The target is a DUF4258 domain-containing protein from Pseudomonadota.

Target sequence: MSERGVSFEDVVFALQSGGLLDDLVHPNKERYPNQRIFVVRIDDYAWLVPYVEDDKAFFLKTIIPSRKATKEYLRG

Starting nanobody, numbered sequentially along the chain: QVQLVESGGGSVQAGGSLRLSCAASGSISSNYVMAWFRQAPGKGREGVAVIGSMTMYADAVKGRFTISQDNAKNTLYLQMNSLKPEDTAMYYCAARSASARGPKKGGIEVYEYWGQGTQVTVSS

This is the structural model for those sequences.
């Protein structure tokens, strides 16, 4: 994580406190066929969090800021 | 009010296993979200695994670590398999209220209760 970036624990808290905006199939199925993406609100910004679900546990891959998702989900 | 005490740390060769325990005073079931964090020398404290309404893991430990809890024993566990030198860190058990609300960005800051930590050292 960058020194001012969003961390795993920030994402977890947001997911458990009403910050989940969407849960999408990964658009690049050729490169990432088994991944999904949480769209998560943190600090009035939308973050994309690719993840894999296995045995009802969630493995968060990375945390990506998204201007496009921010416009789509938070600013209309 | 919750007090947390970790145990089970130690030194192990790469590829080995350890099981960490976190004994809690008081009920840790539906009122609390429990987590394991770790802090390597010179690094910030980072989340490893969280158990609550959903169980979540950081990618770095996928397939190797398993978080679980036994509410009857008020104990949180972290089973750590296939250990790597980069897993070397002080491991902390932490708890927050299931209803906790904090700053917009501050997931670690909402954890109200922390153990003293248990050292895990993985040699190559």
């Amino acid at each position: 994580m960058s020194e001012r970036g969003v961390s795993f624990e920030d994402v977890v808290f947001a997911l458990q406190s009403g910050g989940l905006l969407d849960d999408l199939v990964h658009p690049n199925k050729e490169r990432y066929p088994n991944q999904r993406i949480f769209v998560v609100r943190i600090d009035d910004y939308a973050w994309l969090v690719p993840y894999v679900e296995d045995d009802k546990a969630f493995f968060l891959k990375t945390i990506i800021p998204s201007r496009k998702a921010t416009k789509e989900y938070l600013r209309g | 009010q919750v007090q947390l005490v970790e145990s089970g740390g130690g030194s192990v060769q790469a590829g080995g296993s350890l099981r960490l325990s976190c004994a809690a005073s008081g009920s840790i079931s539906s009122n609390y979200v429990m987590a394991w964090f770790r802090q390597a020398p010179g690094k910030g404290r980072e989340g490893v695994a969280v158990i609550g309404s959903m169980t979540m893991y950081a990618d770095a430990v996928k397939g190797r670590f398993t978080i679980s809890q036994d509410n009857a024993k008020n104990t949180l566990y972290l089973q750590m398999n296939s250990l790597k030198p980069e897993d070397t860190a002080m491991y902390y058990c932490a708890a927050r209220s299931a209803s906790a609300r904090g700053p917009k960005k501050g997931g670690i800051e909402v954890y109200e209760y922390w153990g003293q930590g248990t050292q895990v050292t993985v040699s190559s």

All structures and binding effects described here are computed predictions, not laboratory measurements.

## Trial 1

In the binder's CDR3, I108 rests against the target's E9. What does I108->E do?

Result: The modelled interaction is about as strong as before, and the starting design remains the parent. The variant has no reliable pose, so it is unclear how the two glutamates accommodate each other.

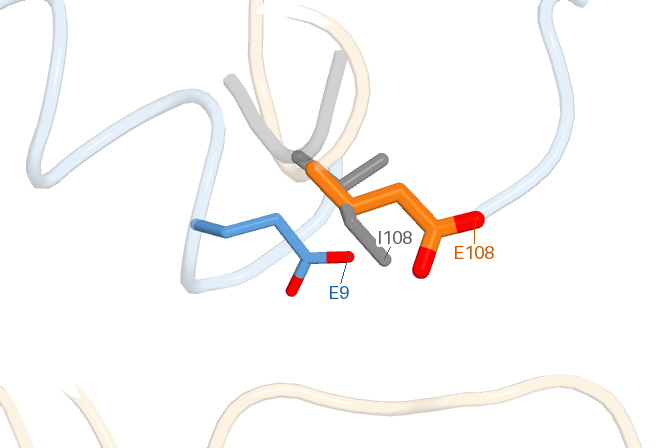
I108->E near target E9, with the old side chain in gray, the new one in orange and target residues in blue. Throughout, dashed lines are the polar contacts of just the one model drawn; the text counts only contacts that most of the models share.

## Trial 2

The binder's K105, in CDR3, contacts target V6, D10, I42 and D43 and forms hydrogen bonds with G5 and D43. How does K105->M fare?

Result: The predicted effect is negative, and the mutation is dropped. The pose is uncertain, but losing a positive charge beside two target aspartates is a plausible cause.

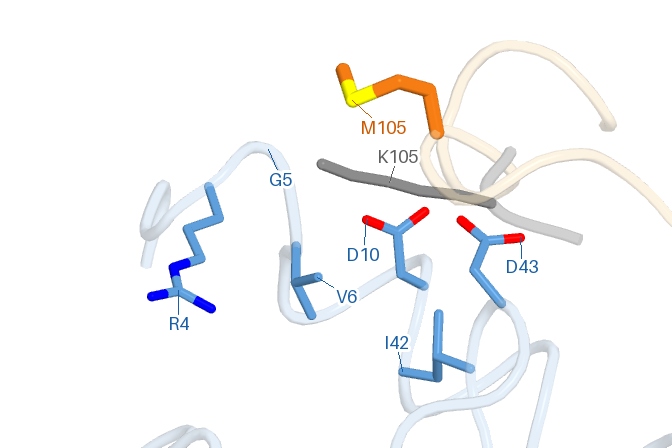
K105->M with target G5, V6, D10, I42 and D43.

## Trial 3

In CDR2, binder D59 forms a salt bridge with target K61 and a backbone hydrogen bond with L60. What follows from D59->Y?

Result: The modelled interaction gets stronger, and this variant becomes the parent. The tyrosine keeps the backbone bond and lies against target F59 and K61, while binder K62 no longer sits near the like charge of K61. The ring's packing probably outweighs the lost salt bridge.

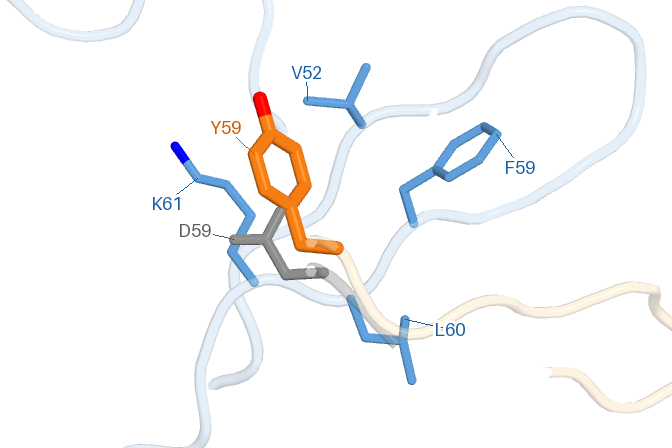
D59->Y with target V52, F59, L60 and K61.

## Trial 4

Binder Y57, in CDR2, touches target A57 and F59 while its backbone pairs with F58 and L60. What happens with Y57->W?

Result: Predicted binding weakens, so the parent stays. No dependable pose emerges, though the larger ring may fit poorly beside the paired backbones.

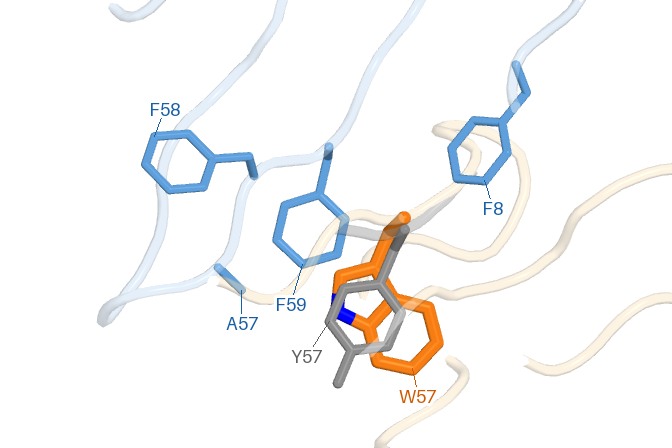
Y57->W with target F8, A57, F58 and F59.

## Trial 5

In the parent, binder K105 lies against target D43 and forms a salt bridge with it. What is the effect of K105->F?

Result: The modelled interaction gets much weaker, and the lysine is retained. The binder cannot be placed with confidence. Like methionine, phenylalanine lacks the charge, and its rigid ring may suit this acidic patch even less.

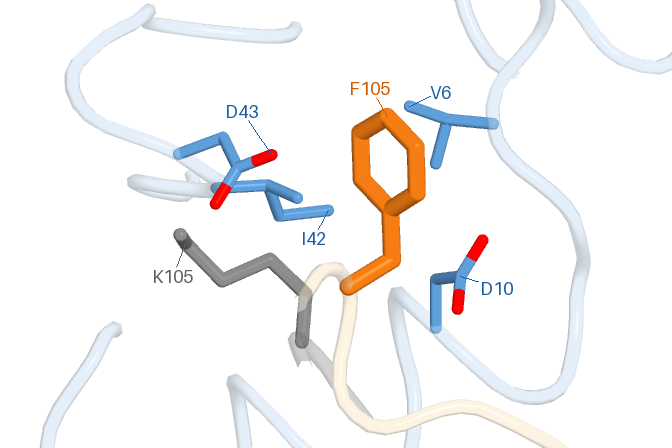
K105->F with target V6, D10, I42 and D43.

## Trial 6

The binder's S53 (CDR2) grazes target Q16, and its G106 (CDR3) grazes D10. How do S53->G and G106->I perform together?

Result: The pair has a negative predicted effect and is discarded. Binder G53 makes no stable contact, and I106 only brushes target D10 and D43. Binder G52 gains a backbone hydrogen bond to Q16, while K105 stops packing against D43. Neither mutation can be blamed individually.

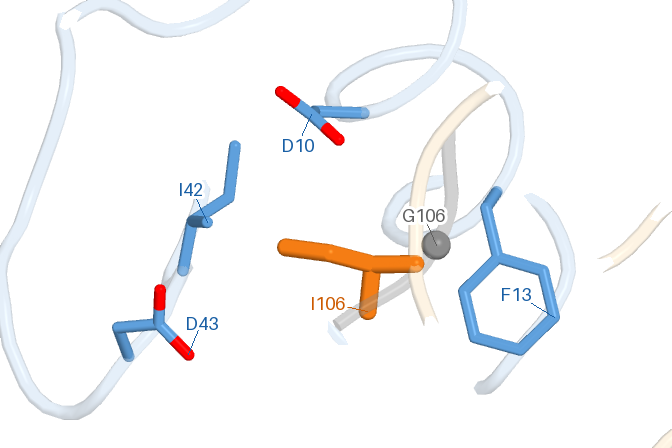
G106->I with target D10, F13, I42 and D43.

## Trial 7

Binder Y59 contacts target F59 and K61, with a backbone bond to L60. What does Y59->L bring?

Result: The predicted effect is strongly negative, so tyrosine stays. The pose is unreliable, but greasiness alone seems insufficient here. Leucine offers neither tyrosine's flat ring nor aspartate's attraction to the target lysine.

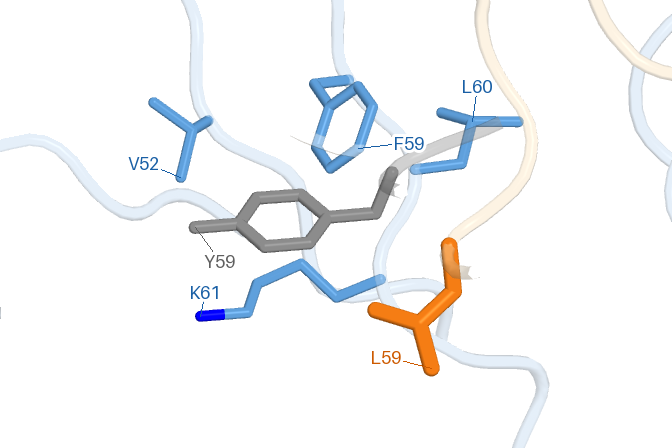
Y59->L with target V52, F59, L60 and K61.

## Trial 8

The backbone of binder G107, in CDR3, forms a hydrogen bond with target D10. How does the model respond to G107->E?

Result: The interaction is predicted to be far weaker, and the mutation is set aside. There is no trustworthy pose, but a long acidic side chain would probably be crowded and repelled near target E9 and D10.

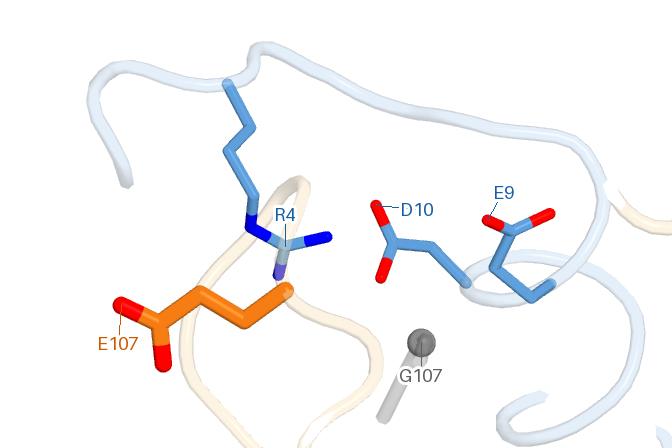
G107->E laid onto the parent's pose, with target R4, E9 and D10.

## Trial 9

Binder T55, in CDR2, touches target A57 and shares a backbone hydrogen bond with F58. What comes of T55->W?

Result: The modelled interaction weakens, leaving the parent in place. Tryptophan keeps both contacts but finds no new partner for its bulk, and binder K105 loses its packing on target D43. These changes do not clearly explain the decline.

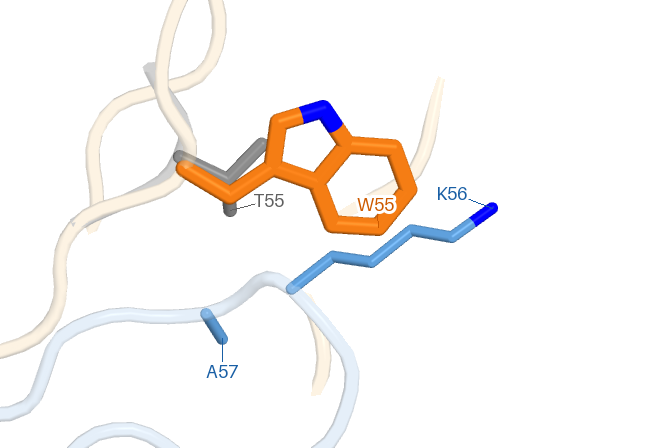
T55->W with target K56 and A57.

## Trial 10

In CDR2, binder A58 sits against target F8. What does A58->I change?

Result: The modelled interaction gets much stronger, making this the new parent. Isoleucine touches the same F8, and its larger hydrophobic side chain probably covers the ring more fully. The gain comes even though binder Y59 loses contact with target F59 and binder K105 stops packing against D43.

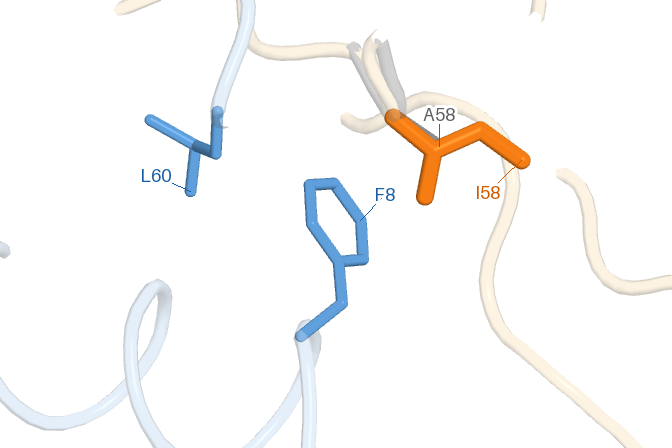
A58->I with target F8 and L60.

## Trial 11

Binder K105 now lies against target G5, V6 and D10. How does K105->R compare?

Result: The predicted effect is neutral, and lysine is kept. Arginine forms salt bridges with target D10 and D43, hydrogen-bonds to the G5 backbone and touches I42, while binder I108 loses contact with E9. Given the methionine and phenylalanine results, positive charge seems to be what matters, and either basic residue supplies it.

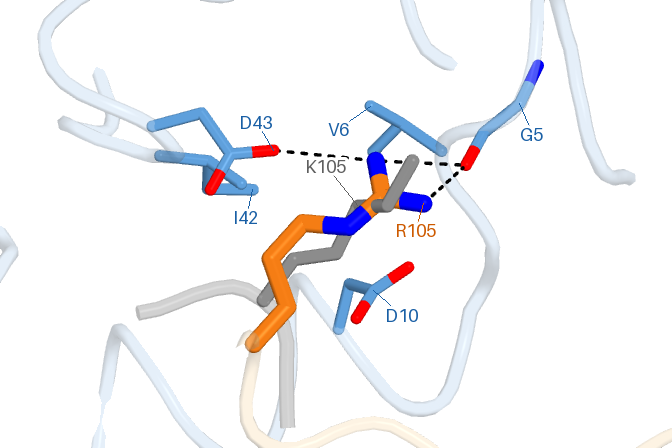
K105->R with target G5, V6, D10, I42 and D43.

## Trial 12

Binder I108 leans on target E9 in the parent. What happens with I108->M?

Result: Modelled binding holds steady, and the parent is unchanged. Methionine also rests on E9, while binder K105 loses contact with target V6. The exact side chain at 108 appears to matter little.

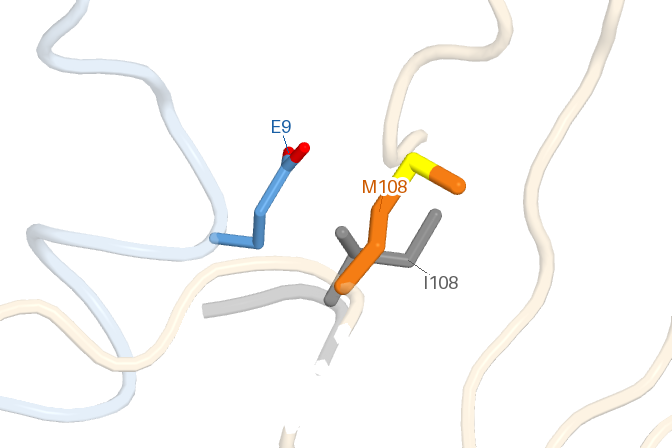
I108->M with target E9.

## Trial 13

Binder Y59 now touches target V52 and K61 and keeps its backbone bond to L60. What does the reversion Y59->D do?

Result: The predicted effect is negative, so tyrosine remains. Aspartate preserves the backbone bond and restores the salt bridge with K61, but loses V52. As in trial 3, the ring's packing appears to be worth more than the charge pair.

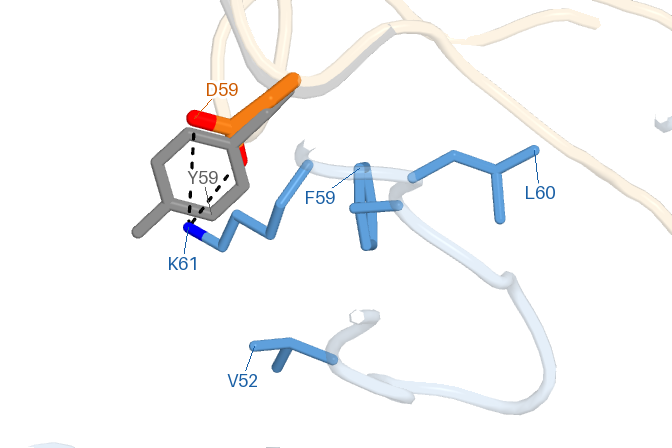
Y59->D with target V52, F59, L60 and K61.

## Trial 14

The only target partner of binder I108 is E9. How does I108->L turn out?

Result: The modelled interaction is essentially unchanged, and the mutation is not adopted. Leucine hardly reaches E9, which suggests that this contact contributes little.

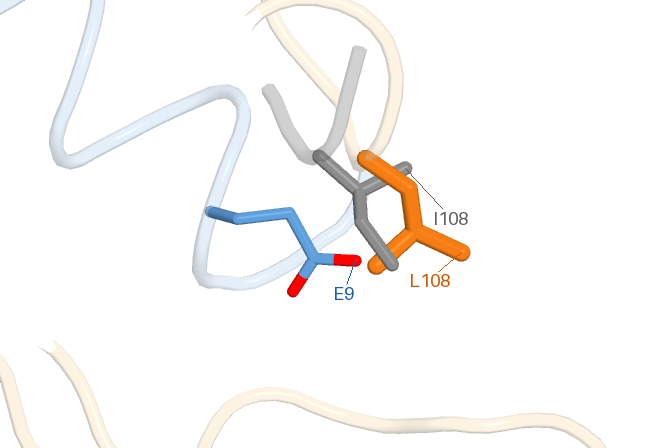
I108->L with target E9.

## Trial 15

Binder G106 makes only glancing contact with target D10 and F13. What is the effect of G106->P?

Result: There is no appreciable change in predicted binding, so glycine stays. Proline settles against F13, and binder M56 gains contact with target Q16. The loop appears to tolerate the stiffer residue, but why the added contacts bring no benefit is unclear.

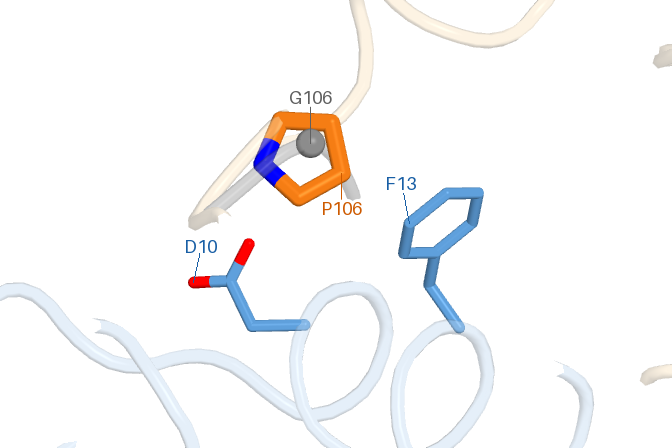
G106->P with target D10 and F13.

## Trial 16

Binder Y57 touches target A57 and F59 and pairs its backbone with F58 and L60, while the backbone of binder G107 bonds to D10. What do Y57->M and G107->A do together?

Result: The modelled interaction gets stronger, and both mutations pass into the new parent. Methionine keeps all of the tyrosine's contacts, and alanine keeps the D10 bond while nestling against target E9, D10 and F13. Binder M54 and M56 both reach target F38, and I108 leaves E9.

A flexible chain may fit at 57 where tryptophan does not, and a methyl group may fill space at 107 without glutamate's length or charge. Neither mutation is tested alone, so the credit cannot be divided.

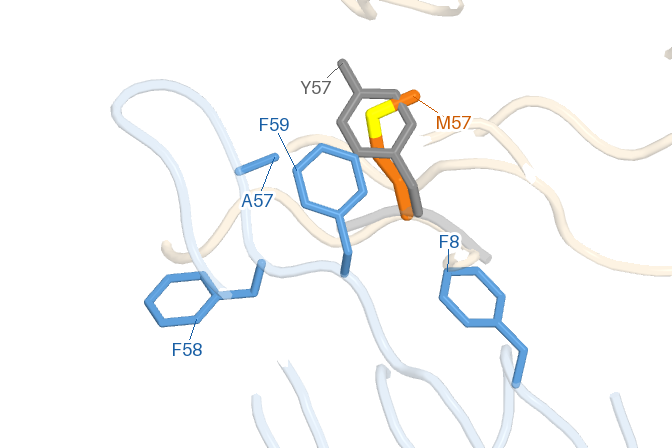
Y57->M with target F8, A57, F58 and F59.

## Trial 17

In CDR2, binder G52 just brushes target Q16. What follows from G52->S?

Result: The predicted effect is strongly negative, and the parent is retained. With no convincing pose, the cause is uncertain. The position may lack room for a side chain or need a backbone shape that favors glycine.

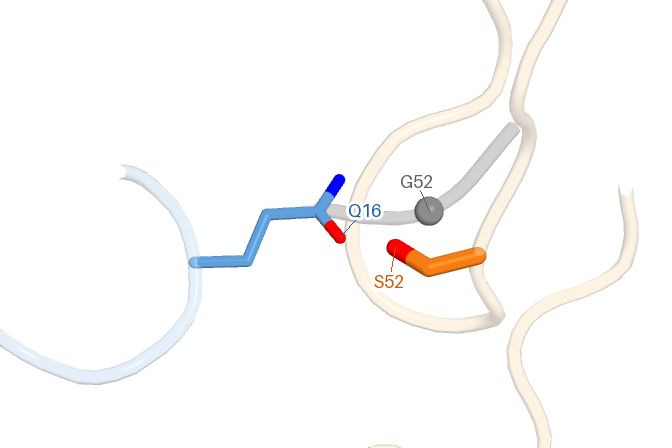
G52->S laid onto the parent's pose, with target Q16.

## What the target wants

The best design carries Y57->M, A58->I, D59->Y and G107->A. Its modelled interaction is much stronger than that of the starting nanobody, and its interface is predicted with confidence.

Final sequence: QVQLVESGGGSVQAGGSLRLSCAASGSISSNYVMAWFRQAPGKGREGVAVIGSMTMMIYAVKGRFTISQDNAKNTLYLQMNSLKPEDTAMYYCAARSASARGPKKGAIEVYEYWGQGTQVTVSS

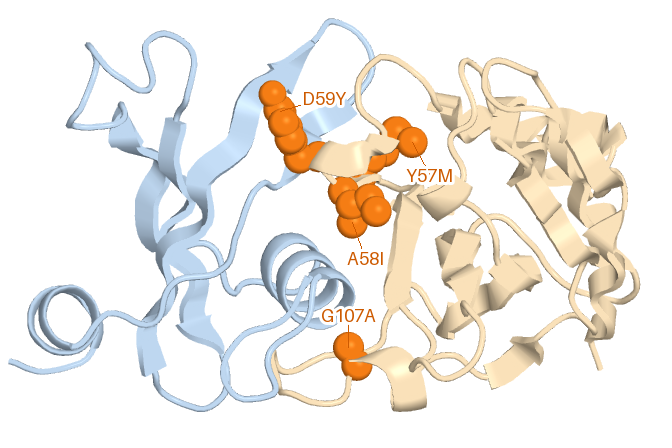
The whole final complex, with the target in pale blue, the binder in pale orange and the side chains that differ from the start as orange spheres.

The predictions favor a CDR2 that pairs with the target's strand, through backbone bonds from binder positions 55, 57 and 59 to target F58 and L60. Hydrophobic side chains cover the neighboring surface. Binder V50, M56 and I58 meet target F8, and M56 also reaches V12, L15 and F38. Isoleucine at 58 gives the largest predicted gain of any single mutation. Tyrosine is preferred at 59, against target V52 and K61, and methionine or tyrosine suits 57.

In CDR3, the predictions favor lysine or arginine at 105, near target D10 and D43, and a small residue at 107. Binder R96, A100, A107 and V110 gather around target F13. Position 108 tolerates several side chains, and 106 accepts proline.

The changes that weaken predicted binding, and are best avoided, are tryptophan at binder positions 55 or 57, leucine or aspartate in place of tyrosine at 59, uncharged hydrophobic residues at 105, glutamate at 107, serine in place of glycine at 52, and the combination of S53->G with G106->I.